Designing a minibinder against a Pythium insidiosum CS-like domain protein

The target is the PIH1D1/2/3 CS-like domain-containing protein from Pythium insidiosum.

Target sequence: MSSSNQTDSPPSKLKTPSFQVLPGRTATELVVLVHVPDVKSTHERIAVDIGAASKLTVLIPGKYFLQTTLPFQVDERAQVQAAWREPFLQLVCQRVL

Starting binder sequence: GSRRRYVIPLTTPDGEEIELIVYEPKEIGIYFINADSNNPDKVLAVFYEDEDGEYVLELADPDEDDPVSASLYRKADEIAEKLVKWIEENQ

Every structure and binding effect described here is predicted by computation rather than measured.

1. The first variant changes the binder's glycine 1 to serine, proline 25 to histidine and aspartate 50 to glycine. Of these, only Asp50 reaches the target, grazing its Arg45. The set is predicted to boost binding and becomes the baseline. His25 rests against target Asp49, while Ser1 and Gly50 make no lasting contact. The histidine is a plausible source of the gain, though it is not tested alone.

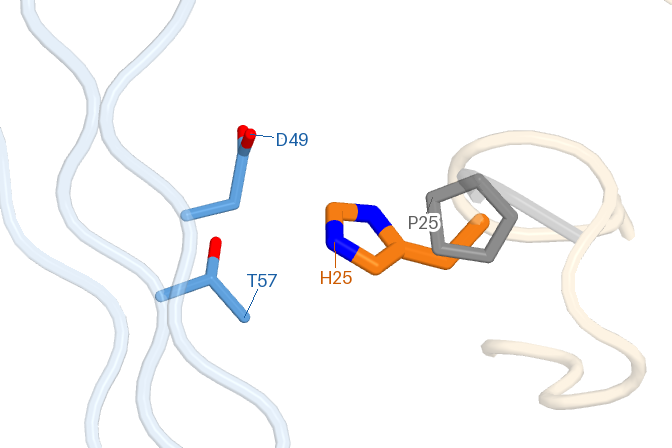
Proline 25 to histidine near target Asp49 and Thr57, with the old side chain gray, the new one orange and target residues blue. The close-ups each come from a single predicted structure, whose polar contacts are dashed; the description keeps to bonds found in a majority of the models.

2. Isoleucine 30 to tryptophan is combined with glutamate 58 to leucine and tyrosine 73 to methionine. Ile30 touches target Leu59, Glu58 meets target Ser12, Leu14 and the Gly62 backbone, and Tyr73 covers target Pro10, Pro11 and Lys13. Predicted binding is greatly diminished. The model cannot place this binder reliably, so its contacts are unknown and no single mutation can be blamed.

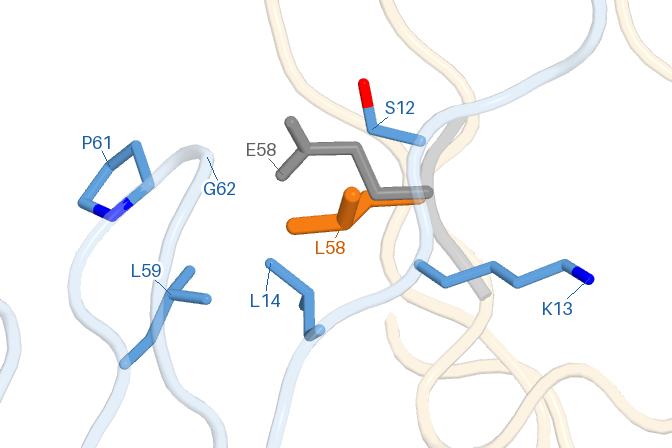
Glutamate 58 to leucine, overlaid on the earlier pose, near target Ser12, Leu14 and Gly62.

3. Leucine 59 to tryptophan alters a binder residue that lies against target Pro11 and forms backbone hydrogen bonds with target Ser12 and Leu14. The mutation is predicted to diminish binding sharply. Trp59 keeps those contacts, but the binder shifts and its Lys26 loses a salt bridge to target Asp49, which Arg3 takes up. The large indole ring probably cannot fit without displacing the binder.

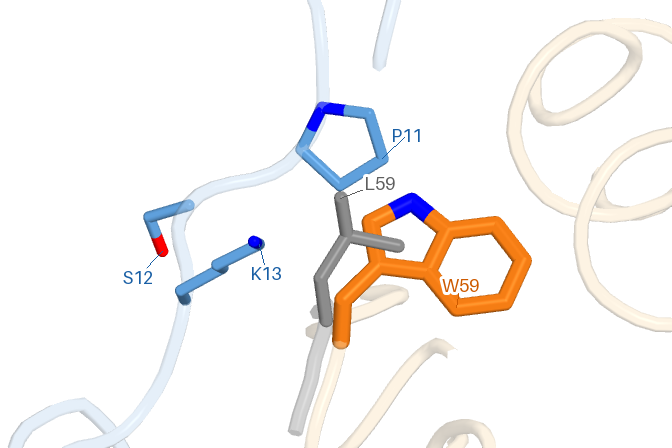
Leucine 59 to tryptophan beside target Pro11, Ser12 and Lys13.

4. Glutamate 27 to arginine reverses the charge of a binder loop residue with no stable target contact. This is predicted to boost binding, and the variant becomes the baseline. Arg27 takes over from Lys26 as the salt bridge partner of target Asp49, and binder Ile28 settles onto target Ala47 and Thr57. A positive charge likely suits the nearby aspartate better than a negative one.

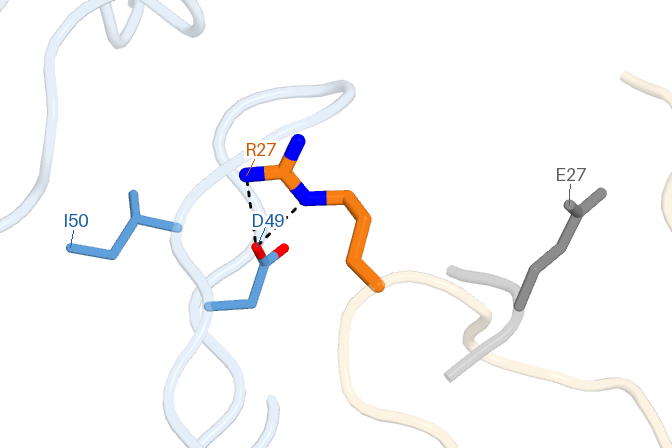
Glutamate 27 to arginine near target Asp49 and Ile50, with the old binder overlaid on the new pose.

5. Isoleucine 28 to leucine is paired with phenylalanine 32 to leucine. Ile28 touches target Ala47 and Thr57, and Phe32 touches target Thr57, Phe65 and Gln67. A predicted boost in binding makes this the new baseline. Leu28 extends its reach to target Val48 and Asp49, Leu32 keeps only Phe65, and binder Asp41 engages target Gln67 and Thr69. Leucine branches farther from the backbone than isoleucine and may fit this strand better, but either mutation could be responsible.

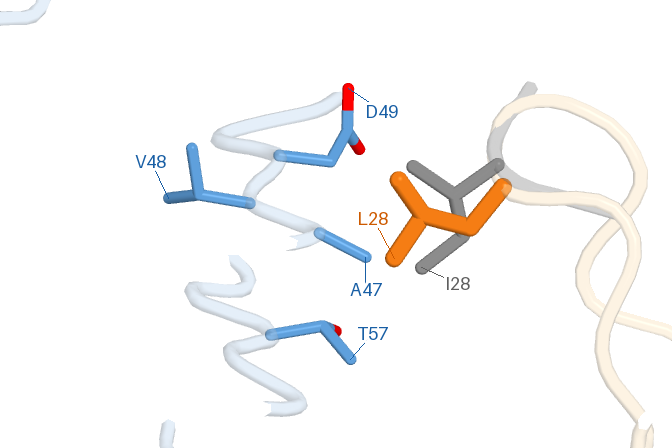
Isoleucine 28 to leucine among target Ala47, Val48, Asp49 and Thr57.

6. The next variant carries valine 43 to tryptophan and aspartate 61 to lysine. Val43 sits on target Phe65 and Gln67, while Asp61 hydrogen bonds to target Thr16 and pairs backbones with target Leu14. Together they are predicted to diminish binding substantially. Trp43 keeps the same partners, but Lys61 loses hold of the target. Frayed strand pairing or crowding by the tryptophan could explain the drop.

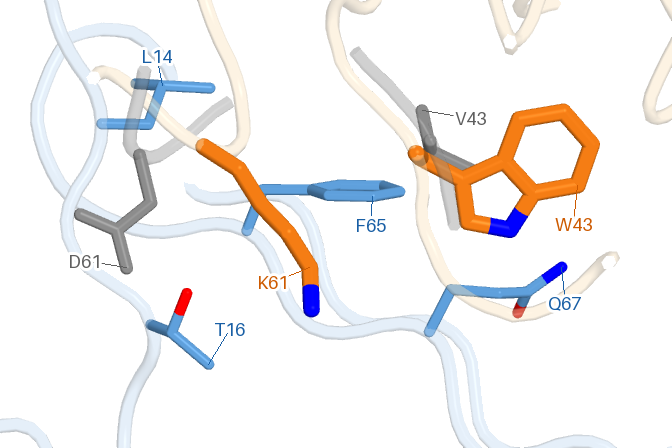
Valine 43 to tryptophan and aspartate 61 to lysine, with target Leu14, Thr16, Phe65 and Gln67.

7. Histidine 25 to proline and leucine 28 to isoleucine restore two starting residues. His25 lies on target Asp49 and Thr57, and Leu28 on those residues plus Ala47 and Val48. Binding is predicted to diminish steeply. Neither replacement holds a target contact, and binder Arg27 cedes its salt bridge to Lys26. This stretch of the binder seems to engage the target as a unit.

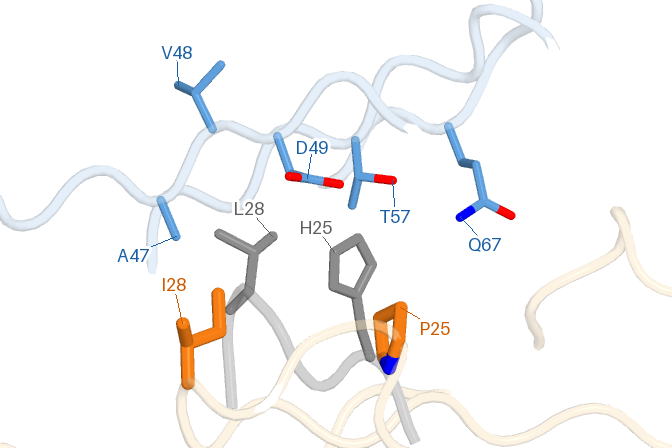
Leucine 28 to isoleucine and histidine 25 to proline, near target Ala47, Val48, Asp49 and Thr57.

8. Here the mutations are aspartate 14 to serine, tyrosine 73 to arginine and aspartate 77 to serine. Asp14 has no regular target partner, Tyr73 covers target Pro10, Pro11 and Lys13, and Asp77 hydrogen bonds to target Thr7. Predicted binding is essentially unchanged, so the baseline stays. Arg73 and Ser77 only brush the target, while binder Glu64 gains a salt bridge to target Lys13. The lost helix contacts may be minor, or the new bridge may offset them.

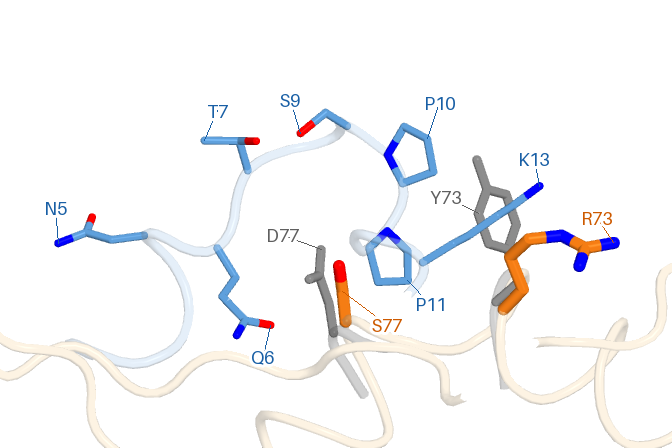
Tyrosine 73 to arginine and aspartate 77 to serine, near target Thr7, Pro10, Pro11 and Lys13.

9. Histidine 25 to leucine comes with aspartate 41 to serine and alanine 76 to glycine. His25 touches target Asp49 and Thr57, and Ala76 touches target Pro11. Asp41 forms a salt bridge with target Lys55 and contacts target Gln67, Thr68 and Thr69. The variant is predicted to diminish binding. Leu25 keeps only Thr57, Ser41 only hydrogen bonds to Lys55, and Gly76 hardly reaches Pro11. Looser packing around target Asp49 may matter, as may glycine's tendency to destabilize helices.

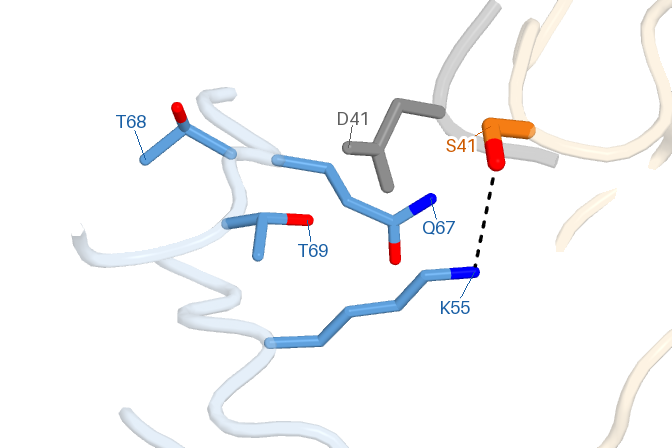
Aspartate 41 to serine near target Lys55, Gln67, Thr68 and Thr69.

10. Asparagine 34 to serine changes a binder strand residue that has no persistent target contact. The prediction shows no appreciable effect on binding. Ser34 also stays clear of the target. Binder Asp41 loses several contacts with target residues 67 to 69, suggesting that they contribute little.

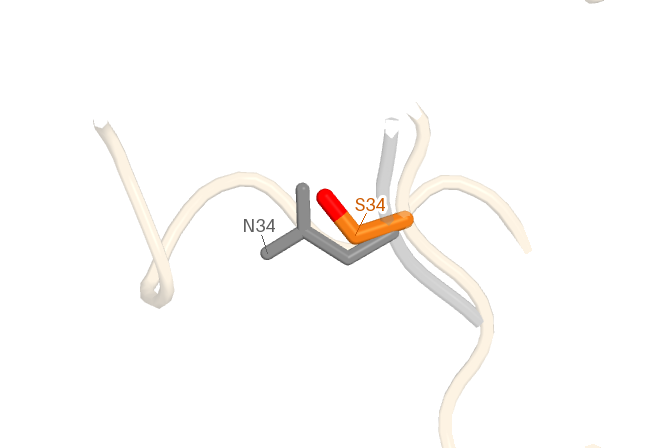
Asparagine 34 to serine, with no target residue close enough to draw.

11. Tyrosine 73 to glutamine removes the binder ring that covers target Pro10, Pro11 and Lys13. Binding is predicted to hold steady. Gln73 retains only Pro11, and binder Leu59 picks up target Lys13. Although aromatic rings often stack well on prolines, this one appears dispensable.

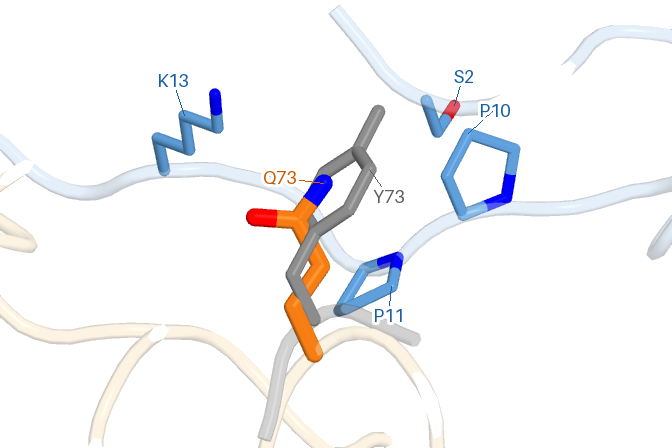
Tyrosine 73 to glutamine near target Pro10, Pro11 and Lys13.

12. Histidine 25 to proline is now paired with glutamate 51 to serine. His25 rests on target Asp49 and Thr57, and Glu51 forms a salt bridge with target Arg45. The pair is predicted to diminish binding greatly. Pro25 has no stable contact, Ser51 just grazes Arg45, and binder Leu28 lets go of target Ala47 and Val48. Proline, which is rigid and lacks a backbone NH, may hold the adjoining loop in a less suitable shape.

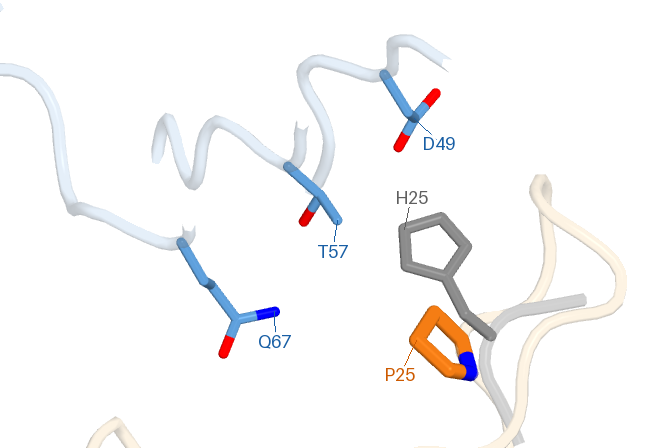
Histidine 25 to proline near target Asp49 and Thr57.

13. Glutamate 58 to lysine reverses the charge of a binder residue that touches target Ser12 and Leu14 and hydrogen bonds to the target's Gly62 backbone. Modelled binding is diminished. Lys58 still reaches Ser12 and Leu14, but its Gly62 bond is gone, and binder Leu59 loses its backbone pairing with Ser12. Lysine cannot accept hydrogen bonds as glutamate does, which may loosen the paired strands.

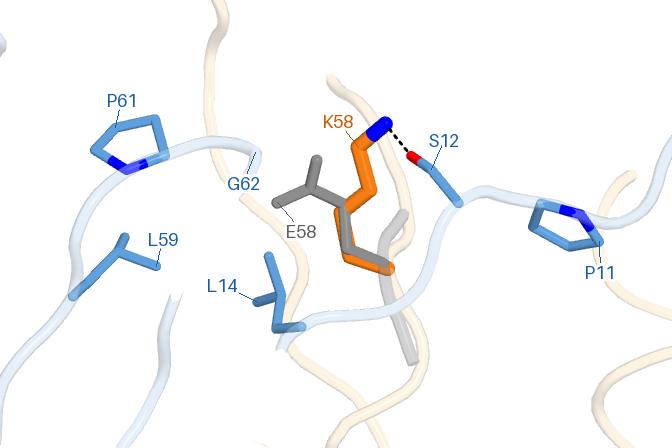
Glutamate 58 to lysine near target Ser12, Leu14 and Gly62.

14. This variant joins isoleucine 30 to tryptophan with glutamate 58 to threonine. Ile30 sits on target Leu59, and Glu58 contacts target Ser12, Leu14 and Gly62. Binding is predicted to diminish drastically, and no dependable bound structure emerges. As in variant 2, tryptophan may be too large for position 30, but both variants also remove Glu58, so the causes cannot be separated.

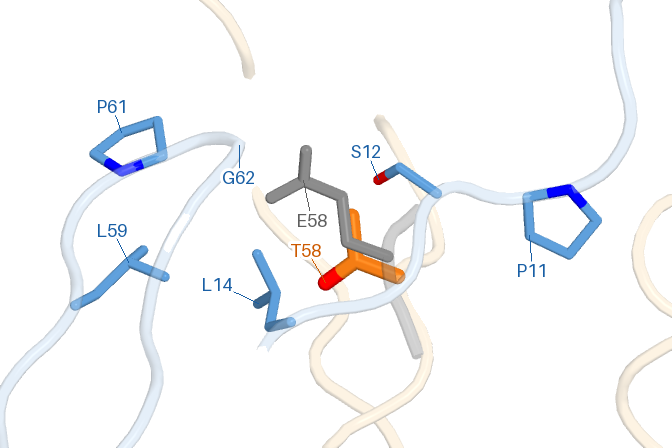
Glutamate 58 to threonine near target Ser12, Leu14 and Gly62.

15. Leucine 57 to phenylalanine enlarges a binder residue that only skims target Pro11 and Ser12. Predicted binding stays about level. Phe57 skims the same residues, so the extra bulk apparently finds nothing to fill.

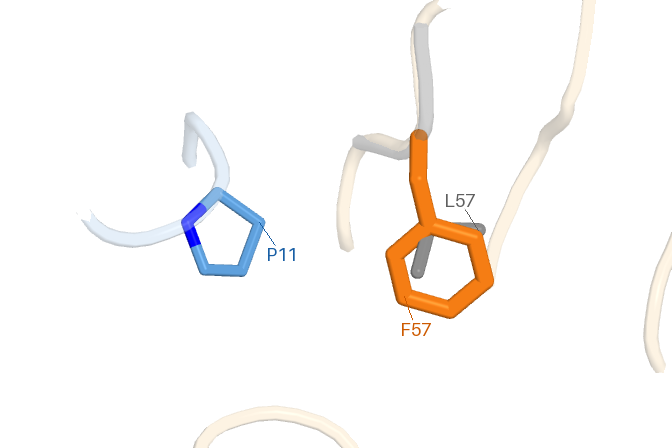
Leucine 57 to phenylalanine near target Pro11.

16. Leucine 28 to aspartate accompanies tyrosine 73 to arginine. Leu28 nestles against target Ala47, Val48, Asp49 and Thr57, and Tyr73 against target Pro10, Pro11 and Lys13. The model predicts severely diminished binding. Asp28 loses contact with the target, binder Arg27 loses its salt bridge, and Arg73 keeps only Pro11. Since variant 8 tolerates Arg73, the aspartate is the likelier cause: it replaces nonpolar packing with a negative charge near target Asp49.

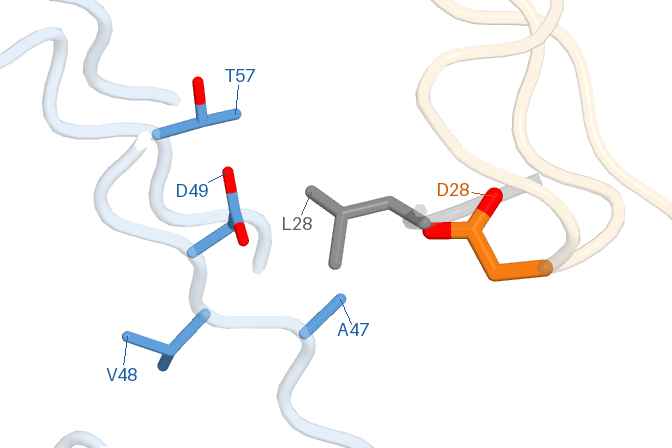
Leucine 28 to aspartate near target Ala47, Val48, Asp49 and Thr57.

17. Proline 40 to valine and aspartate 41 to glutamate alter one binder loop. The Pro40 backbone hydrogen bonds to target Gln67, and Asp41 contacts target Lys55 and Gln67 through Thr69. Little change in binding is predicted. Neither new residue keeps a target contact, so this loop's polar interactions seem to be worth little, perhaps because water can replace them.

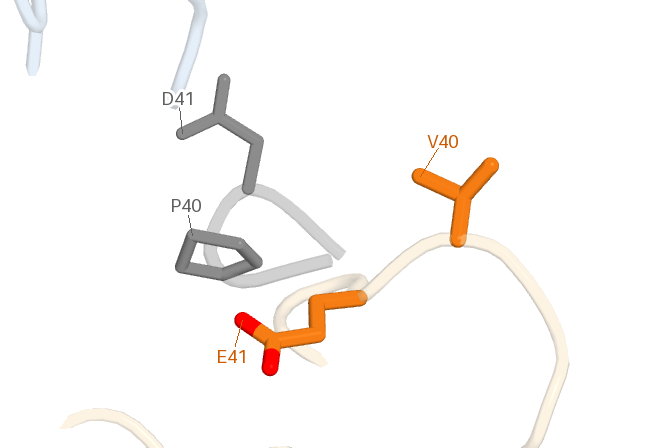
Aspartate 41 to glutamate and proline 40 to valine, with the old binder overlaid on the new pose and no target residue close enough to draw.

18. Proline 62 to valine replaces a binder loop residue that leans on target Lys13. The mutation is predicted to leave binding much the same. Val62 makes a backbone hydrogen bond to Lys13, while binder Asp61 trades target Thr16 for Lys15. These exchanges may simply balance out.

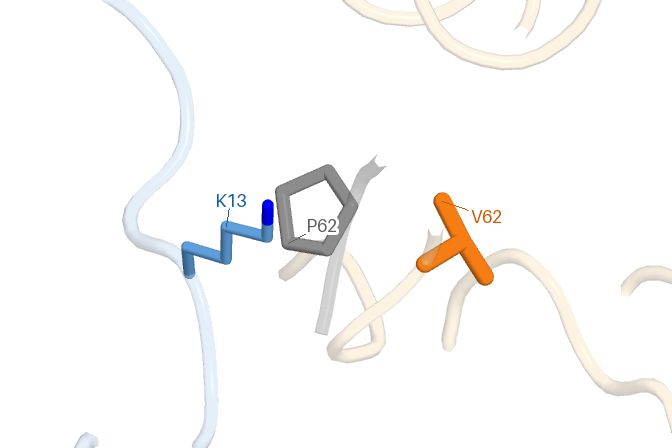
Proline 62 to valine beside target Lys13.

19. Glutamate 51 to serine, this time alone, replaces the binder's salt bridge partner for target Arg45. Predicted binding is about equal to the baseline's. Ser51 still touches Arg45, and the bridge appears unnecessary. This points to Pro25 as the main cause of the drop in variant 12.

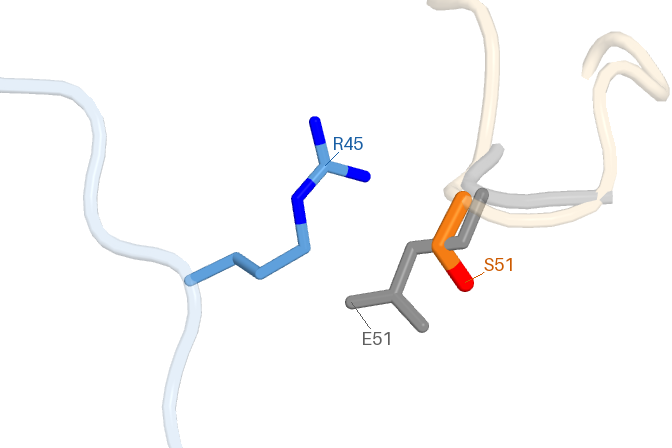
Glutamate 51 to serine beside target Arg45.

The best design is variant 5, which has a confidently modelled interface and is predicted to boost binding greatly over the start. It carries glycine 1 to serine, proline 25 to histidine, glutamate 27 to arginine, isoleucine 28 to leucine, phenylalanine 32 to leucine and aspartate 50 to glycine.

Final binder sequence: SSRRRYVIPLTTPDGEEIELIVYEHKRLGIYLINADSNNPDKVLAVFYEGEDGEYVLELADPDEDDPVSASLYRKADEIAEKLVKWIEENQ

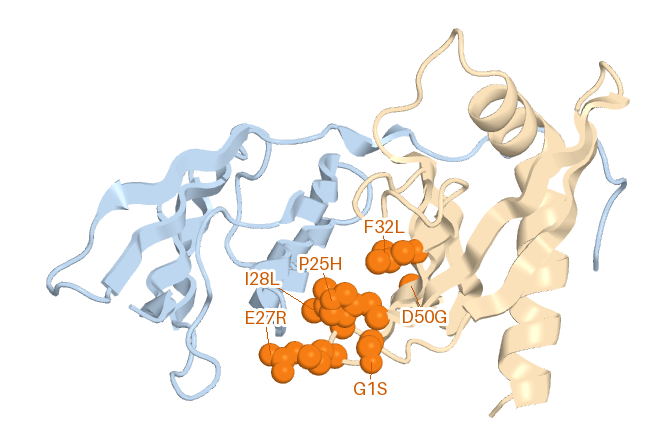
The final complex, with the target pale blue, the binder pale orange and side chains that differ from the start as orange spheres.

The predictions favor a binder that grips two regions of this target. Around target Ala47 to Asp49 and Thr57, they favor histidine at binder position 25, a positive arginine at 27 and a nonpolar leucine at 28. Along target Pro11 to Leu14, they favor intact backbone pairing through binder positions 59 and 61, with leucine at 59 and a hydrogen-bond-accepting glutamate at 58. Between these regions, the binder's medium-sized hydrophobic residues at 30, 32, 43 and 46 cover target Leu59 and Phe65. Binder positions 34, 40, 41, 51, 57, 62, 73 and 77 each tolerate some change.

The predictions argue against proline at binder position 25, aspartate at 28, lysine at 58 and tryptophan at 59. Tryptophan at 30 or 43 and lysine at 61 are also suspect, although each is tested only alongside other mutations.